Reshaping a minibinder against C. elegans C02B8.3

The target is C02B8.3, an uncharacterized protein from Caenorhabditis elegans, and the sequence used may be one domain of it. Its site combines a beta strand available for backbone pairing with a neighboring helix and loops.

Target sequence: MNAVQDAQDQLTKLIRCWEPIDSDDLSKGHTMSDPVYQLCSYMPSPKDYNKFHVNGVQMDSDDYTTILTMFANQLPGYAVLNVCLQEAFQFHKANHPSQVSLRCLCQRDGCNLPKTLTDFLDFNKGPIPAVNF

Starting 79-residue binder: GPRPEALVVDYDIDRDGVIRLSAVRAPEEVEPRVIEILRELAREVVEQRYGGNPDRARVRVEVDFIELTPEQAERLRRR

Structure prediction before any mutation:
Amino acid sequence: MNAVQDAQDQLTKLIRCWEPIDSDDLSKGHTMSDPVYQLCSYMPSPKDYNKFHVNGVQMDSDDYTTILTMFANQLPGYAVLNVCLQEAFQFHKANHPSQVSLRCLCQRDGCNLPKTLTDFLDFNKGPIPAVNF
Amino acid sequence: GPRPEALVVDYDIDRDGVIRLSAVRAPEEVEPRVIEILRELAREVVEQRYGGNPDRARVRVEVDFIELTPEQAERLRRR
């Protein structure tokens, strides 16, 4: 109930996101931004899901237009809480993808918790399904 | 309270940029419009990430959502 109400109330306003205190040194921790973003992002490190990157989303990119429409009630009768993308690319002559990346986007104040992937998902919903490539 | 649900969709993209739906996991039948919206998301992702023209790509989209009661849906329509 509260998560649904929070998601709907955020559809038309700017939100606060967790972000690094020092983008060049993540060991210095994270802080909550001013309400200047439309989306928050959470990206676990591809090599170690106990590490992560959290940022507010800069809105001068086309790569988030469709995600914004998902949160803006493109699913009538539903509220969207979280969108996660898993991406894998196979470049020339490689037998395996060169990298598998995971990126999650959400639209509530502080939803991109600067915590492990499991804690982030528990806050937003359940675990991300495994991706086989 | 209501429980979050997930829609999980896999798209495979070949070297020519042709996007094919390869899997759908959902609690109920998914409207074709939703599938097309997610296909456009996969296209956007590939276009932004195509720095080197990969031989193939896969994009999995997971949408976590919650169904609204009629009261909740009506309140949102009034906004």

All structures and binding changes described here are computational predictions, and none has been checked by experiment.

At the start, the binder's third strand and flanking loops run along target residues Gly77 to Gln90, while its first helix lies against target Thr66, Ile67 and Met70. Each trial alters the parent sequence, meaning the best design so far, and is compared with it. Residues belong to the binder unless marked as the target's.

1. Val34 to Phe with Pro54 to Leu makes predicted binding weaker, so the parent sequence stays. On the first helix, the larger Phe34 meets target Met70 and Gln74 instead of Leu75. Loop residue Pro54 touches target Phe89 and Phe91, whereas leucine keeps only Phe89. Losing proline's rigidity may loosen this loop, but either substitution could be responsible.

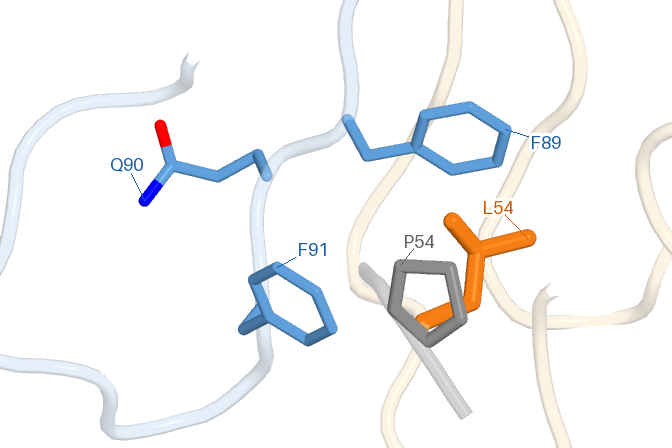
Pro54 to Leu, with the old side chain gray, the new one orange, and target Phe89, Gln90 and Phe91 blue. Here and below, any dashes link polar atoms that lie close in one sampled model; the text goes by what most predictions agree on, which may be fewer bonds.

2. Pro54 to Ala, Asp64 to Ala and Phe65 to Glu give a poorer predicted binder and are dropped. Ala54 loses target Phe89. In the strand, Ala64 preserves backbone pairing but gives up a side-chain hydrogen bond to target Asn82 and a salt bridge to target Lys125. Glu65 leaves target Tyr78 for Val80. Replacing an aromatic ring with a charge in these nonpolar surroundings is one plausible cost.

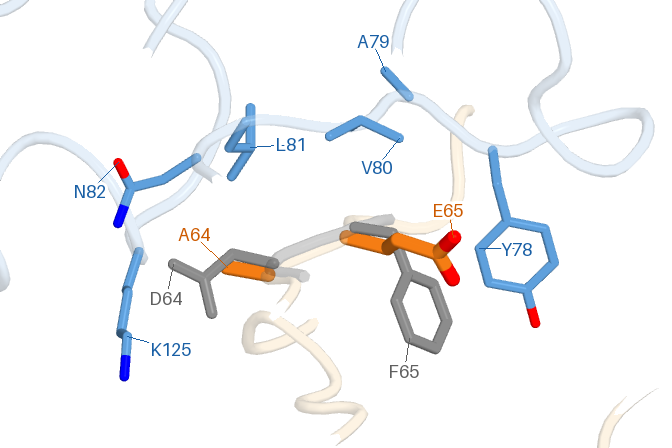
Asp64 to Ala and Phe65 to Glu beside target Tyr78, Val80, Asn82 and Lys125.

3. With Arg58 to His and Arg60 to Thr, computed binding is essentially unchanged, and neither is kept. These strand positions still form backbone hydrogen bonds with target Ala88 and Gln86, respectively. Such bonds need no particular side chain, which probably explains the tolerance.

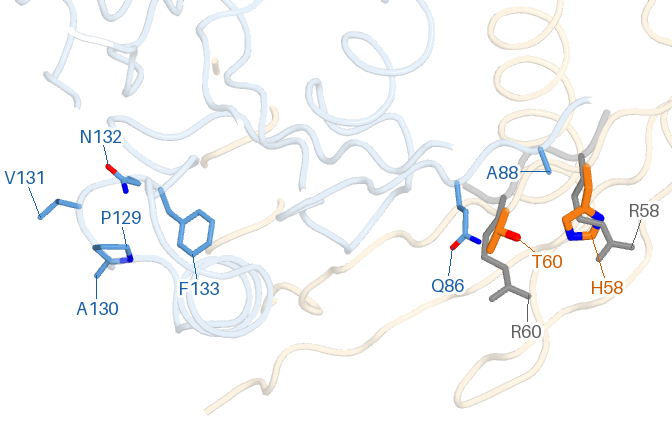
Arg58 to His and Arg60 to Thr near target Gln86 and Ala88.

4. The variant carrying Arg49 to Gln and Val59 to His scores level with the parent sequence, which stays. Helix residue 49 loses its salt bridge to target Glu87, but trades likely repulsion from target Arg103 for a hydrogen bond and also bonds to the backbone of target Asp63. In the strand, His59 rests against target Glu87, where valine only grazed Gln86. The binder shifts, and gains may offset losses.

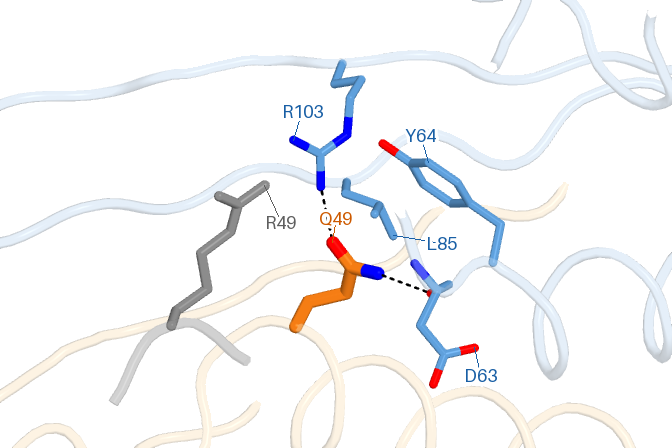
Arg49 to Gln near target Asp63 and Arg103, with the old binder overlaid on the new pose.

5. Val63 to Ile and Ile66 to Val leave predicted binding about the same, so the pair is set aside. Ile63 retains target Val80 but loses Met70. Val66, like isoleucine, pairs with the backbone of target Ala79 and touches target Leu81. Both strand positions remain hydrophobic and beta-branched, consistent with little effect.

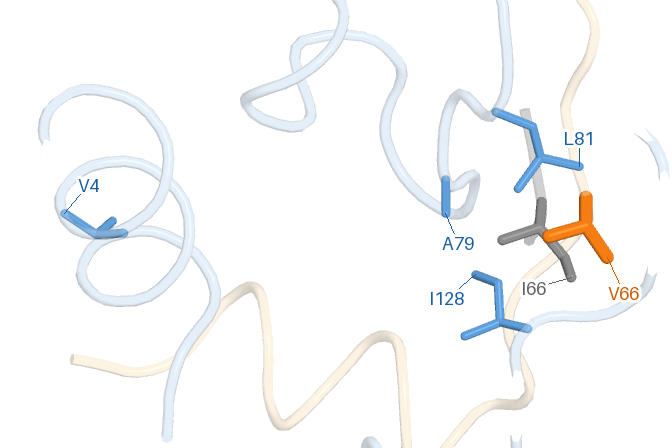
Ile66 to Val among target Ala79, Leu81 and Ile128.

6. Val63 to Ile and Ile66 to Leu make predicted binding stronger, and both enter the parent sequence. Ile63 contacts target Met70 and Val80, while Leu66 keeps target Leu81 and also reaches Ile128. The binder repositions, and Arg3 hydrogen-bonds to the backbone of target Asn124 and Lys125. Only position 66 differs from trial 5, which points to leucine in this setting, although the benefit may come through the altered pose rather than any single contact.

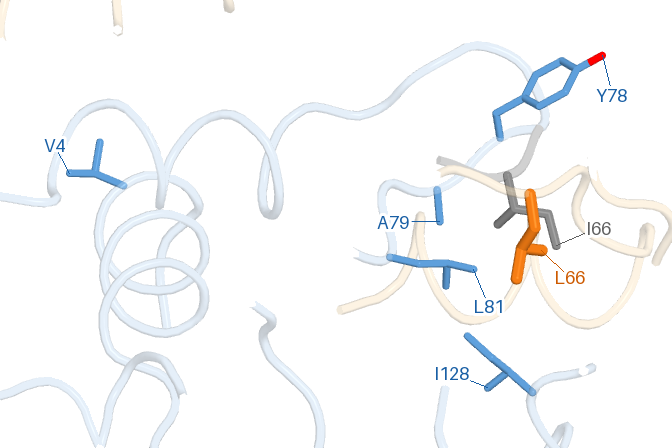
Ile66 to Leu among target Tyr78, Ala79, Leu81 and Ile128.

7. After Val34 to Phe and Arg75 to Tyr, computed binding holds steady, and the parent sequence is retained. Phe34 stays against target Pro76 and Tyr78 but loses Leu75. On the second helix, Tyr75 settles against target Ala130 and Phe133, which arginine only brushed, and hydrogen-bonds to the former's backbone. Added contact does not necessarily bring a net gain.

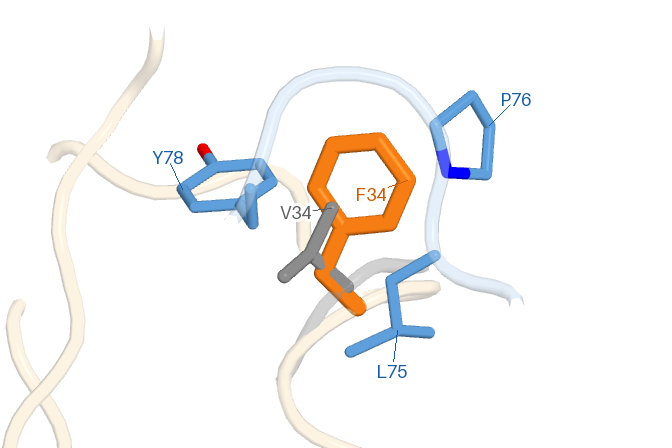
Val34 to Phe beside target Leu75, Pro76 and Tyr78.

8. Gln48 to Tyr, Arg58 to Leu and Ile63 to Tyr yield a comparable predicted binder and are not carried forward. Tyr48 replaces a hydrogen bond to target Thr66 with packing. Leu58 keeps its backbone pairing and adds target Pro97, while Tyr63 exchanges target Met70 for Val83 and retains Val80. Position 63 apparently has room for a ring.

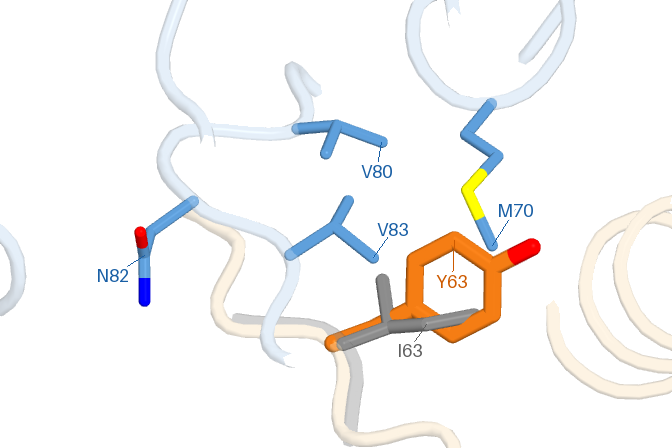
Ile63 to Tyr near target Met70, Val80 and Val83.

9. Val45 to Ile with Val61 to Ser sends computed binding sharply down, and both are discarded. Helix residue 45 leaves target Thr66, Ile67 and Met70 for Leu85 and Glu87 as the binder moves. In the strand, small, polar Ser61 scarcely reaches target Leu85, against which valine sat. Extra bulk at 45, lost hydrophobic packing at 61, or both may upset the fit.

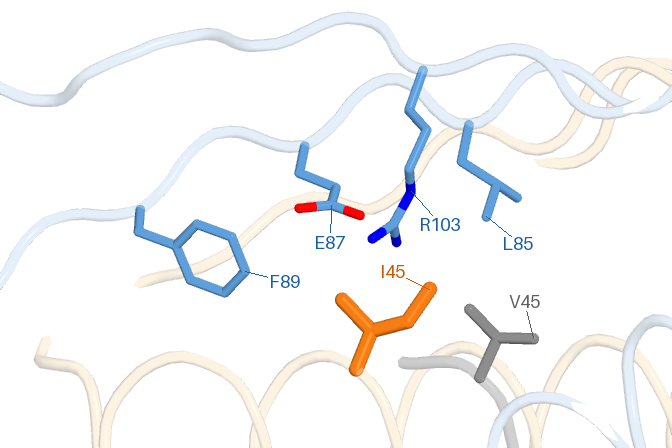
Val45 to Ile near target Leu85 and Glu87, with the old binder overlaid on the new pose.

10. With Phe65 to Pro and Glu67 to Lys, predicted binding is probably weaker, so the parent sequence stands. Lys67 touches target Tyr78 just as glutamate does, but Pro65 nearly loses the contact phenylalanine makes with that ring. Proline also lacks a backbone amide hydrogen and suits strands poorly, making it the likelier liability.

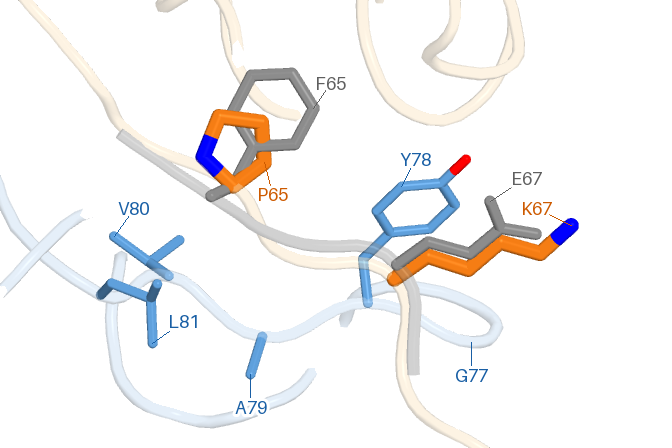
Phe65 to Pro and Glu67 to Lys along target Gly77 to Leu81.

11. Arg15 to Pro and Leu66 to Val make no clear difference to computed binding and are not adopted. Loop position 15 has no lasting target contact in either form. Val66 preserves the backbone bond and both target Leu81 and Ile128, so leucine does not appear essential for reaching this patch.

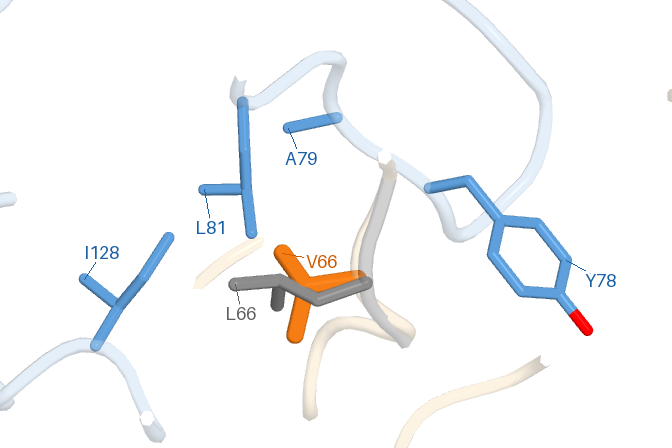
Leu66 to Val among target Ala79, Leu81 and Ile128.

12. The variant with Arg56 to Tyr and Glu67 to Lys scores slightly above the parent sequence and replaces it. Loop residue 56 gives up a salt bridge to target Glu87 and instead lays its ring against target Glu87 and Phe89. Lys67 still touches target Tyr78. Aromatic packing may help, but contacts also rearrange at the binder's N-terminus, and neither substitution is tested alone.

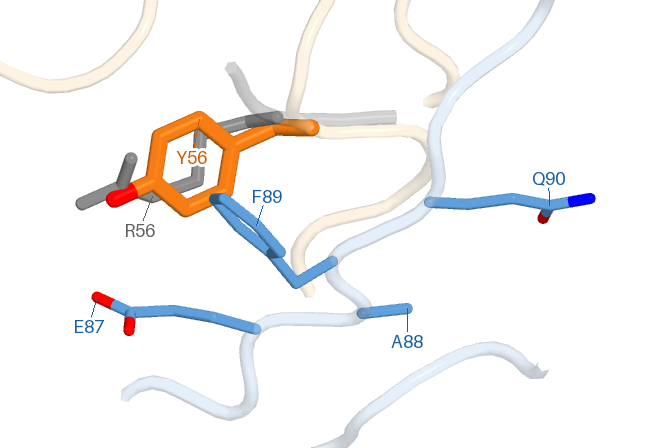
Arg56 to Tyr beside target Glu87 and Phe89.

13. With Pro4 to Ala, Asp55 to Asn and Ala57 to Glu, the design is expected to be a slightly stronger binder, and all three are kept. Ala4 loses proline's contacts with target Leu81 and Ile128 but forms a backbone hydrogen bond with target Lys125, while Arg3 gains a salt bridge to target Asp122. Positions 55 and 57 keep their contacts around target Ala88 and Gln90. This suggests, without proving, that the gain arises near the N-terminus.

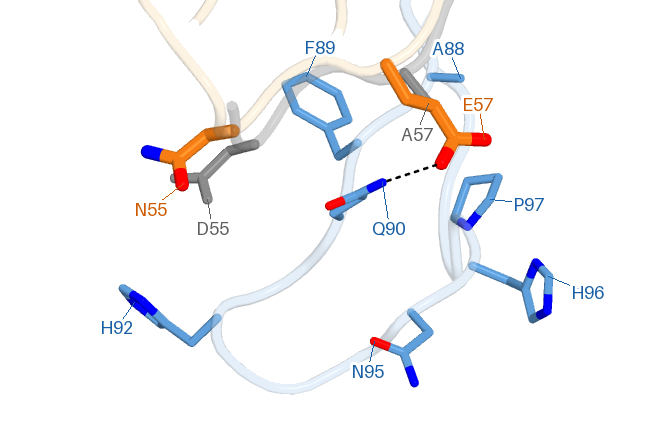
Asp55 to Asn and Ala57 to Glu near target Ala88, Phe89 and Gln90.

14. Ala4 to Trp, Asp64 to Leu and Gln72 to Thr leave predicted binding much as it was, and the parent sequence remains. Trp4 touches target Lys125 without the backbone bond. Leu64 keeps strand pairing but loses aspartate's side-chain bonds to target Asn82 and Lys125. On the second helix, Thr72 meets target Pro127, where glutamine only skimmed Ile128. The lost polar contacts seem either dispensable or compensated.

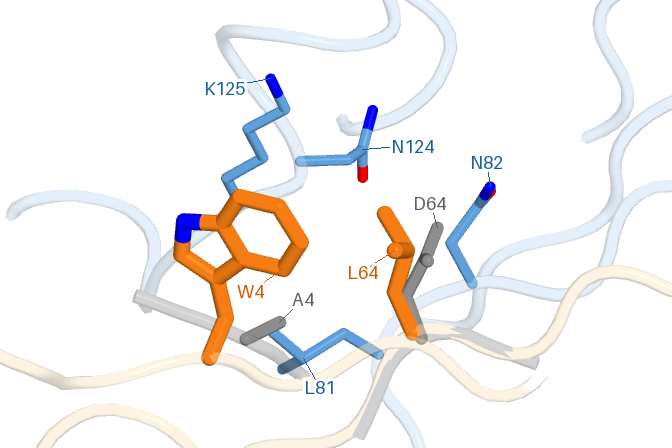
Ala4 to Trp and Asp64 to Leu near target Leu81, Asn82 and Lys125.

The best design overall comes from trial 13, and its predicted binding is far stronger than the start's, with a confidently modelled interface. It carries Pro4 to Ala, Asp55 to Asn, Arg56 to Tyr, Ala57 to Glu, Val63 to Ile, Ile66 to Leu and Glu67 to Lys.

Final binder: GPRAEALVVDYDIDRDGVIRLSAVRAPEEVEPRVIEILRELAREVVEQRYGGNPNYERVRVEIDFLKLTPEQAERLRRR

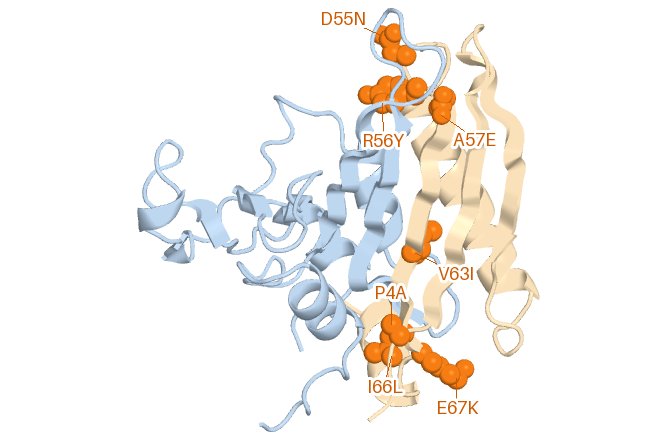
The final complex, with the target pale blue, the binder pale orange and side chains that differ from the start as orange spheres.

Against this target, the predictions favor a binder strand paired along target Gly77 to Gln90 and supported by hydrophobic side chains. That means valine at 61 against target Leu85, isoleucine at 63 against target Met70 and Val80, phenylalanine at 65 against target Tyr78, and an aliphatic residue such as leucine at 66 against target Leu81 and Ile128. Alongside, Leu41 and the compact Val45 cover the target helix around Met70.

Smaller predicted gains accompany tyrosine at 56 and alanine at 4, with Arg3 reaching target Asp122. Glu62 and Asp64 complement target Lys125, although the charge at 64 appears replaceable, and positions 58 and 60 accept varied side chains. The predictions disfavor combinations that put a charge or proline at 65, replace Pro54, or enlarge Val45 while making position 61 small and polar, though none of these changes is tested in isolation.